# Supplementary Note: Sequential Substitutions in a Minibinder Against a BLUF Domain-Containing Protein

The target is a BLUF domain-containing protein from *Phenylobacterium zucineum*; BLUF domains are flavin-binding sensors of blue light. The binder is an 86-residue minibinder.

Target sequence: MAPARRTDERPAPALQRLIYASAATPETAADMAGVLDDILQAGRACNAALGVTGALLVCDGWFLQLLEGPKESVRQVYGAVSSDRRHTDLRLIENRPAAVRQFGDWSLCCGVFRPDDEAFAGEPAMRDGFRPETLTPASSLGLLSILRDLQHGAGAGGLDSARPAA

Starting binder sequence: MEELIEKYKGKKVKIDGKEYIAIYAKKFSEMFELANEILKEYGNVRIRLLSNIPPSDDPDSKKRPFIMLIRAFSSKKKKLKFKLNV

Predicted starting complex, target first:
């Protein structure tokens, strides 16, 4: 006989991780700062409402993005991304269940990098420059983890400086 | 680099043993303008533009979620003059 159910017993939501790359259109590249402001404003509202977290790396006219969250929420966000006219050449790199969030501290964190950025030194994905067609799930996570680590260091320092001494 | 701390209200941060100056902003467009201005004046810096948009709706976490990281390098090989159009 199964034990009696408790009112607070609920299964944890299943997590899905999606990684994709896409090319900015010429119009987007000409106004990347304005486009990123729009993307991040919409991403904050939408991702927070849907329990989605993730990262966006911008390099050499390309977007590399990761989404983590409930399966239906991730599917919904990706549907909007797929119809977004601000990019083309969308390539799905990974779509799988995840055990834990790797970018759970952000509704969307974003970083803009040069291809020759020192942070990419030694990264296999950057050996021959930034080549989105060669990205794998592992190499994509490697690049996105660099962004994550910089965000943690920068955010912690900024938050600590705002803390009152008293 | 002390000029950046005073002029732009920057703060020293350390990430993986490396020191940066962090400048906080309200939008990416503000950061792009600042980055271009700094790169015109300083030929020996690396700049990264980041945003830190947490899942919380805490008002304090929303004040200046855009972060520019600036690090000086000692190499004389490169003077970086660029706009952050990608």
């Amino acid at each position: 006989m199964a034990p009696a159910r408790r009112t607070d017993e609920r299964p944890a939501p299943a997590l899905q991780r999606l990684i994709y790359a896409s090319a900015a259109t010429p119009e987007t590249a000409a106004d990347m700062a304005g486009v990123l402001d729009d993307i991040l404003q919409a991403g904050r509202a939408c991702n927070a409402a849907l329990g989605v977290t993730g990262a966006l790396l911008v390099c050499d006219g390309w977007f590399l993005q990761l989404l983590e969250g409930p399966k239906e929420s991730v599917r919904q966000v990706y549907g909007a991304v797929s119809s977004d006219r601000r990019h083309t050449d969308l390539r799905l790199i990974e779509n799988r269940p995840a055990a834990v969030r790797q970018f759970g501290d952000w509704s969307l964190c974003c970083g803009v990098f040069r291809p020759d950025d020192e942070a990419f030194a030694g990264e296999p994905a950057m050996r021959d420059g930034f080549r989105p067609e060669t990205l794998t799930p592992a190499s994509s996570l490697g690049l996105l983890s660099i962004l994550r680590d910089l965000q943690h260091g920068a955010g912690a320092g900024g938050l600590d400086s705002a803390r009152p001494a008293a | 680099m002390e000029e950046l701390i005073e002029k732009y209200k920057g703060k020293k941060v350390k990430i993986d043993g490396k020191e940066y100056i962090a400048i906080y902003a309200k939008k990416f467009s503000e950061m792009f303008e600042l980055a271009n201005e700094i790169l015109k004046e300083y030929g020996n810096v690396r700049i990264r533009l980041l945003s830190n948009i947490p899942p919380s709706d805490d008002p304090d976490s929303k004040k200046r979620p855009f972060i520019m990281l600036i690090r000086a390098f000692s190499s004389k090989k490169k003077k970086l003059k660029f706009k952050l159009n990608v």

The target site has a largely nonpolar centre. One helix contributes Ala33, Leu36 and Leu40, a neighbouring strand runs from Ser107 to Phe113, and a second helix offers Leu150, Gly153 and Ala154. Acidic residues lie around this centre: Asp37 on one side, Asp116, Asp117 and Glu118 on another, and Asp149 near the second helix.

Each trial is compared with the parent, meaning the best design so far. All structures and effects reported here are computed with a structure prediction model; none is measured.

## 1. Trial 1: F28L and L49R

The substitutions F28L and L49R together give lower predicted affinity than the parent, which is retained. In the parent, helix residue Phe28 packs against target Leu36, Leu40, Cys110 and Val112, while strand residue Leu49 pairs with Val112 through the backbone and covers its side chain. Neither replacement is placed confidently. Arginine's charge probably suits the nonpolar surface at Val112 poorly, but the pair cannot be separated.

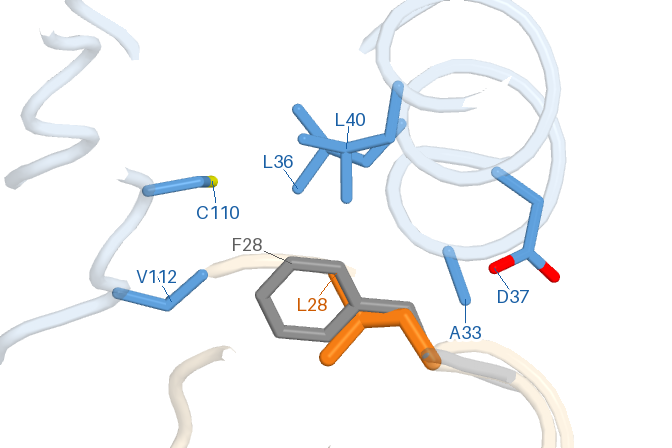
Close-up of F28L, with the old side chain in gray, the new one in orange and target residues Ala33, Leu36, Asp37, Leu40, Cys110 and Val112 in blue. Only one of the repeated predictions is pictured each time, with dashes for its possible hydrogen bonds; only those that persist from model to model count as bonds in the text.

## 2. Trial 2: R64P

The substitution R64P is predicted to destabilize the complex strongly, and the parent stays in place. Arg64 sits in a binder loop and makes no steady contact with the target. The position of Pro64 is uncertain in the model. Proline restricts the backbone, so an effect on the loop itself is possible, but the contacts do not explain the result.

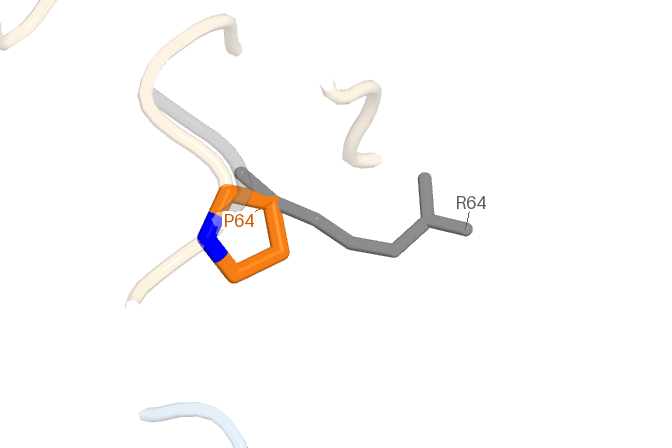
Close-up of R64P, where no target residue is close enough to be drawn.

## 3. Trial 3: L49I and I53M

With L49I and I53M, the design scores below the parent and is not carried forward. Leu49 packs on target Val112; Ile53, on the same binder strand, packs on Leu40 and Arg44 and shares backbone hydrogen bonds with Ser107 and Leu108. Both new side chains are modelled without confidence. Since both remain nonpolar, side-chain shape may matter here as well as hydrophobicity.

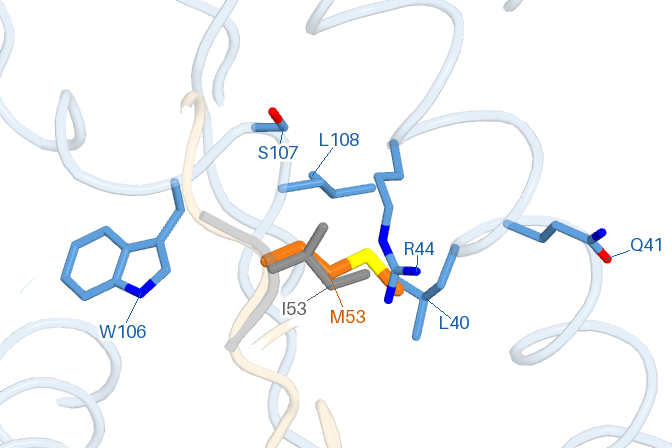
Close-up of I53M, with target residues Leu40, Gln41, Arg44, Trp106, Ser107 and Leu108.

## 4. Trial 4: R48I

The substitution R48I raises predicted affinity, and the new design becomes the parent. Arg48, on a binder strand, packs on target Phe113, Asp117 and Leu150 and forms a salt bridge with Asp117. Ile48 gives up that salt bridge but touches the same three residues. Nearby, Arg46 exchanges its salt bridge with Glu118 for one with Asp116, and Lys18 loses its own with Glu118. A plausible reason for the gain is that a nonpolar side chain better suits Phe113 and Leu150.

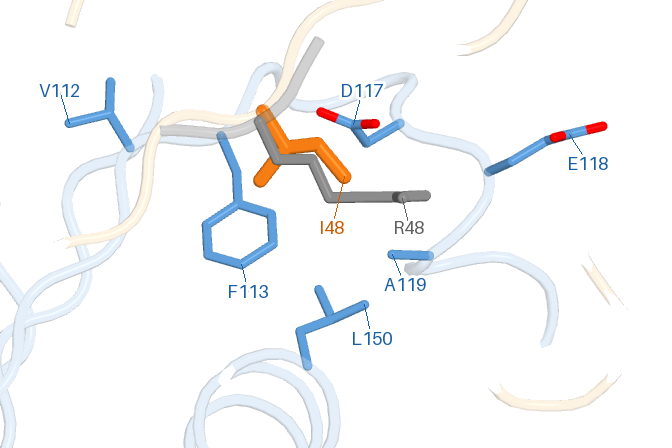
Close-up of R48I, with target residues Val112, Phe113, Asp117, Glu118, Ala119 and Leu150.

## 5. Trial 5: I15Y and F28S

Together, I15Y and F28S make predicted affinity much lower, so the parent is unchanged. Ile15, on the binder's first strand, packs on target Leu150, Gly153 and Ala154. Phe28 fills the area between Leu36, Leu40, Cys110 and Val112. The model places neither new residue reliably. Serine is small and polar, so it probably cannot replace phenylalanine's nonpolar contact, though the share due to I15Y is unknown.

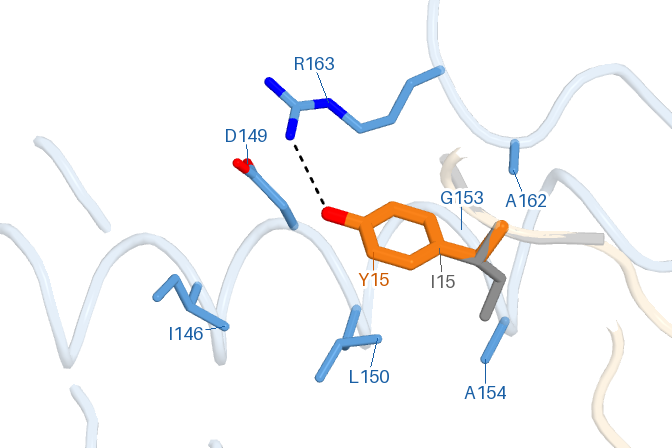
Close-up of I15Y, with target residues Ile146, Asp149, Leu150, Gly153, Ala154, Ala162 and Arg163.

## 6. Trial 6: L50K and V86M

The pair L50K and V86M scores far below the parent, which remains the reference. Strand residue Leu50 packs on target Leu150 and Gln151. Val86, the binder's last residue, packs on Met32 and Val112 and pairs with Gly61 through the backbone. Both replacements lack a dependable position. Lysine's charge is likely a poor match for Leu150, but the effect of V86M is not isolated.

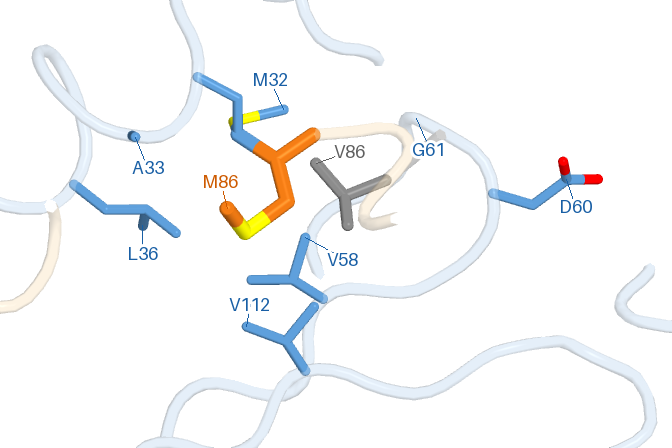
Close-up of V86M, with target residues Met32, Ala33, Leu36, Val58, Asp60, Gly61 and Val112.

## 7. Trial 7: S29T and D60E

The substitutions S29T and D60E are together predicted to stabilize the complex, and both are carried forward. Ser29, on the binder helix, hydrogen-bonds to target Asp37 through both its backbone and its side chain. Thr29 keeps both interactions and adds packing on Ala33, perhaps because of its extra methyl group. Binder residue 60 lies in a loop without steady target contact before or after, so its contribution is unclear.

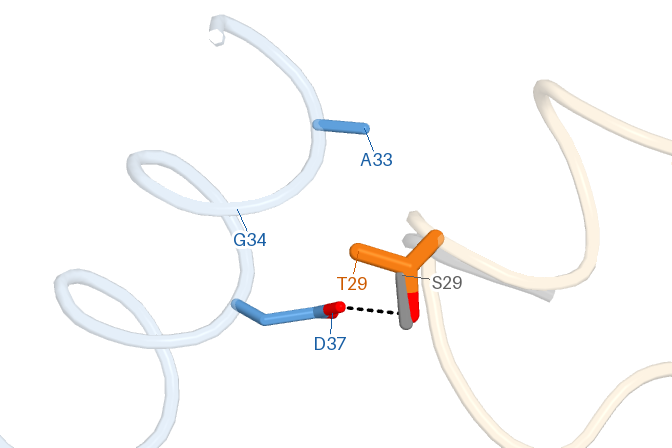
Close-up of S29T, with target residues Ala33, Gly34 and Asp37.

## 8. Trial 8: S51L and S56I

Adding S51L and S56I greatly decreases predicted affinity, and neither is kept. Ser51 uses its backbone to pair with target Cys110 and to bond with Gln151. Leu51 preserves these bonds and gains contact with Leu40. However, Phe28 loses its packing on Cys110, and both Phe28 and Thr29 lose backbone hydrogen bonds to Asp37. The bulk of leucine may crowd this region; residue 56 has no steady target contact in either design.

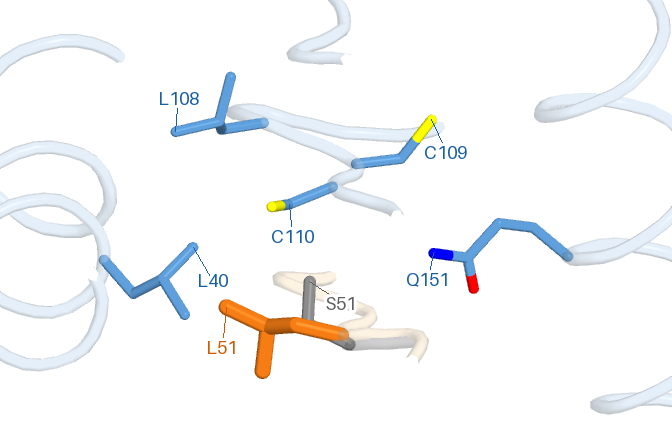
Close-up of S51L, with target residues Leu40, Leu108, Cys109, Cys110 and Gln151.

## 9. Trial 9: I53A and L69Q

The combination of I53A and L69Q scores below the parent and is set aside. In this parent's model, Ile53 only grazes target Trp106, while Leu69, on the last binder strand, packs on Ala154. The binder moves on the target: Ala53 lightly meets Gln151 and Ala154, Gln69 has only slight contact with Leu150 and Ala154, and Ile15 no longer packs on Ala154. Loss of nonpolar surface is a likely factor, without showing which substitution matters more.

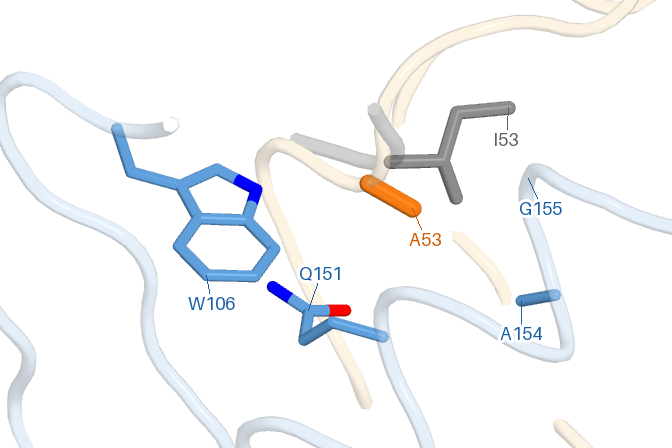
Close-up of I53A, with target residues Trp106, Gln151, Ala154 and Gly155.

## 10. Trial 10: L49V and F82M

With L49V and F82M, predicted affinity is essentially unchanged, and the parent is retained. The binder shifts, moving residue 49 from target Val112 to Phe113, while Leu50 takes over backbone pairing with Val112. Ser51 gains contact with Gln151, but Ile48 loses Phe113 and Leu150. These gains and losses may offset each other. Residue 82 is in a loop and has no steady target contact either way.

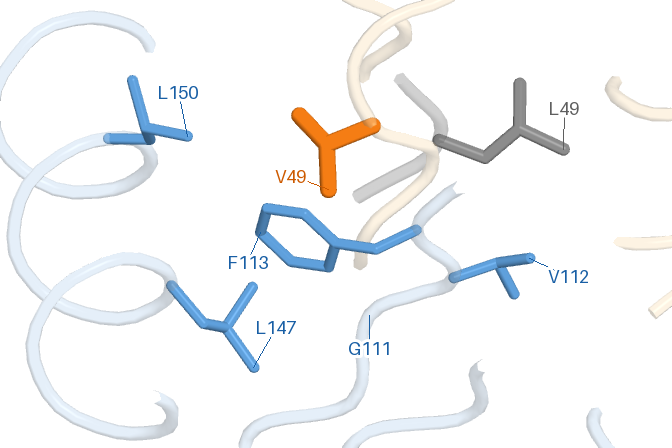
Close-up of L49V, with target residues Gly111, Val112, Phe113, Leu147 and Leu150.

## 11. Trial 11: K27S and T29M

The substitutions K27S and T29M together increase predicted affinity, and the design carrying both is the next parent. Lys27 packs on target Asp37; Ser27 has only a light contact there. Met29 loses threonine's side-chain hydrogen bond to Asp37 but keeps the backbone one, and packs on both Ala33 and Gly34. Methionine's longer nonpolar side chain may account for some of the gain, although K27S is not tested alone.

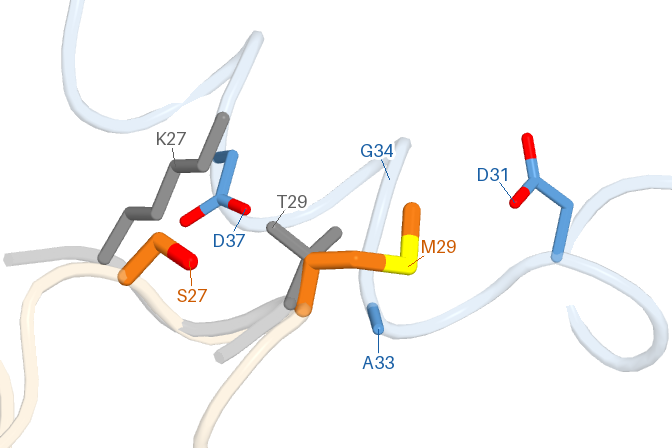
Close-up of T29M and K27S, with target residues Asp31, Ala33, Gly34 and Asp37.

## 12. Trial 12: R64P

R64P, tested again in the current parent, is now predicted to stabilize the complex and is carried forward. Arg64 has no steady target contact, whereas Pro64 lightly touches target Arg44. Elsewhere, Lys18 gains packing on Glu118. The same substitution scores far below the parent in trial 2, before the changes at residues 27, 29, 48 and 60. Its effect therefore appears to depend on the surrounding sequence, but the contacts do not show how.

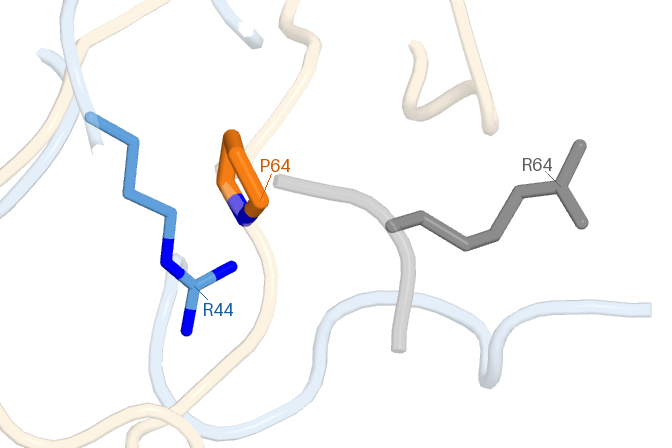
Close-up of R64P, with the old binder laid onto the new pose and target residue Arg44.

## 13. Trial 13: F28W

The single substitution F28W sharply lowers predicted affinity, leaving the parent unchanged. Phe28 packs on target Ala33, Leu36, Leu40, Cys110 and Val112. Trp28 keeps most of these contacts but exchanges Leu40 for Asp37, and the binder shifts. Met29 loses its backbone hydrogen bond to Asp37, and Lys18 loses Glu118, while Leu49 gains several neighbours. Tryptophan is probably too large to fit here without disturbing the rest of the interface.

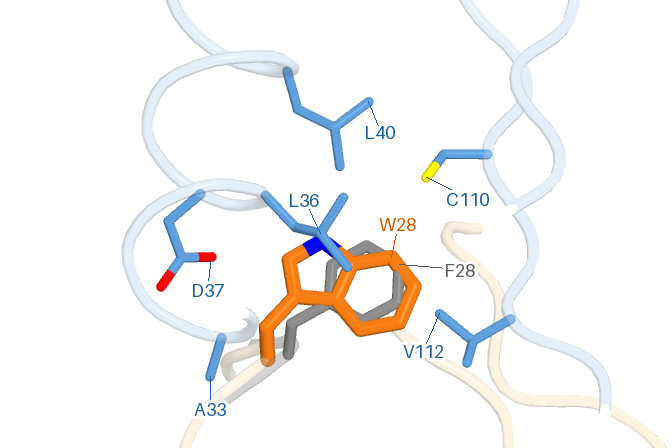
Close-up of F28W, with target residues Ala33, Leu36, Asp37, Leu40, Cys110 and Val112.

## 14. Trial 14: L49S and I53V

Combining L49S and I53V places the design far below the parent, and neither substitution is retained. Leu49 covers target Val112, and Ile53 packs on Leu40, Gly43, Arg44 and Ser107. In the shifted model, Ser49 meets Phe113, while Val53 only lightly touches Trp106 and Gln151. Arg46 also loses its salt bridge with Asp116. Reduced nonpolar bulk at both positions may contribute, but their effects remain joined.

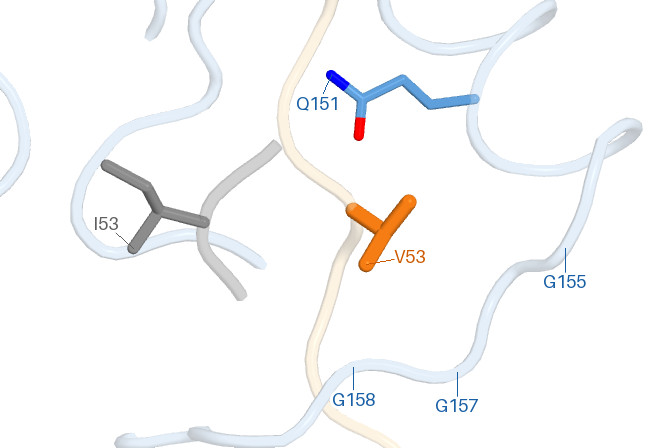
Close-up of I53V, with the old binder laid onto the new pose and target residues Gln151, Gly155, Gly157 and Gly158.

## 15. Trial 15: I47Q

The substitution I47Q is predicted to destabilize the complex, so the parent stands. Ile47, on a binder strand, has slight contact with target Val112 and Asp117. Gln47 packs more fully, on Asp117, Glu118 and Ala119. At the same time, Lys18 loses Glu118, and Arg46 loses packing on Arg114 and Asp116. The new contacts may come at the expense of these basic neighbours.

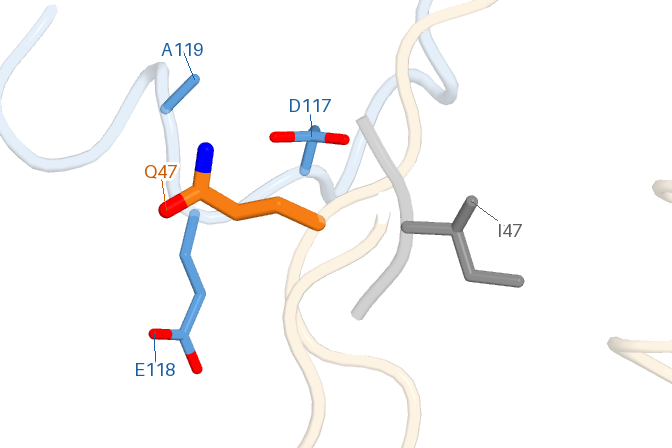
Close-up of I47Q, with the old binder laid onto the new pose and target residues Asp117, Glu118 and Ala119.

## Overall best design

The best design is the one from trial 12, with predicted affinity far above that of the starting design. It carries K27S, S29M, R48I, D60E and R64P.

Final binder sequence: MEELIEKYKGKKVKIDGKEYIAIYAKSFMEMFELANEILKEYGNVRIILLSNIPPSDDPESKKPPFIMLIRAFSSKKKKLKFKLNV

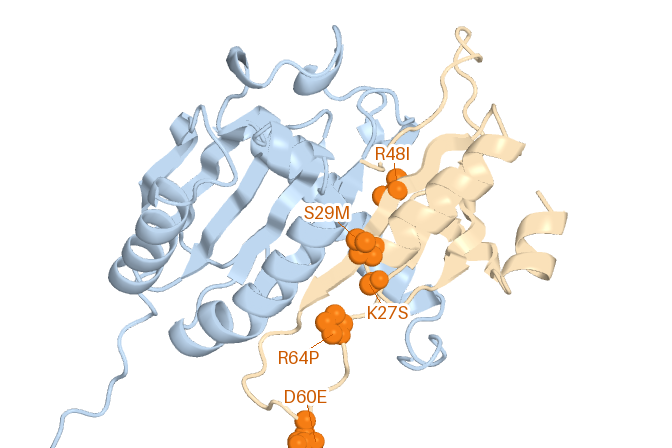
The whole final complex, with the target in pale blue, the binder in pale orange and the side chains that differ from the start as orange spheres.

## What this target wants from a binder

The predictions favor a nonpolar core with well-fitted side chains. Phenylalanine at binder position 28 is the clearest case: tryptophan alone scores far lower, and leucine and serine also score lower within pairs. It sits among target Ala33, Leu36, Leu40, Cys110 and Val112. Isoleucine at 48 is favored over arginine beside Phe113 and Leu150, and isoleucine at 47 over glutamine.

Support is less direct where substitutions come in pairs. Isoleucine at 53 outscores methionine, alanine and valine in such tests. Leucine at 49 is favored over arginine, isoleucine and serine, but valine is about equal. Nonpolar residues at 15, 50 and 69 also appear suitable, as does a small serine at 51. At 29, methionine seems to suit Ala33 and Gly34 while its backbone still bonds to Asp37.

At the acidic edge, basic side chains have a role: in the final model, Arg46 pairs with Asp116 and Arg71 with Glu118. Neither arginine is tested by substitution.

The predictions advise against putting charge or small polar groups into the core, or extra bulk at 28. They also caution against judging a substitution by its own contacts alone: Gln47 gains contacts yet scores lower, and Pro64 changes from unfavorable to favorable as the surrounding sequence changes.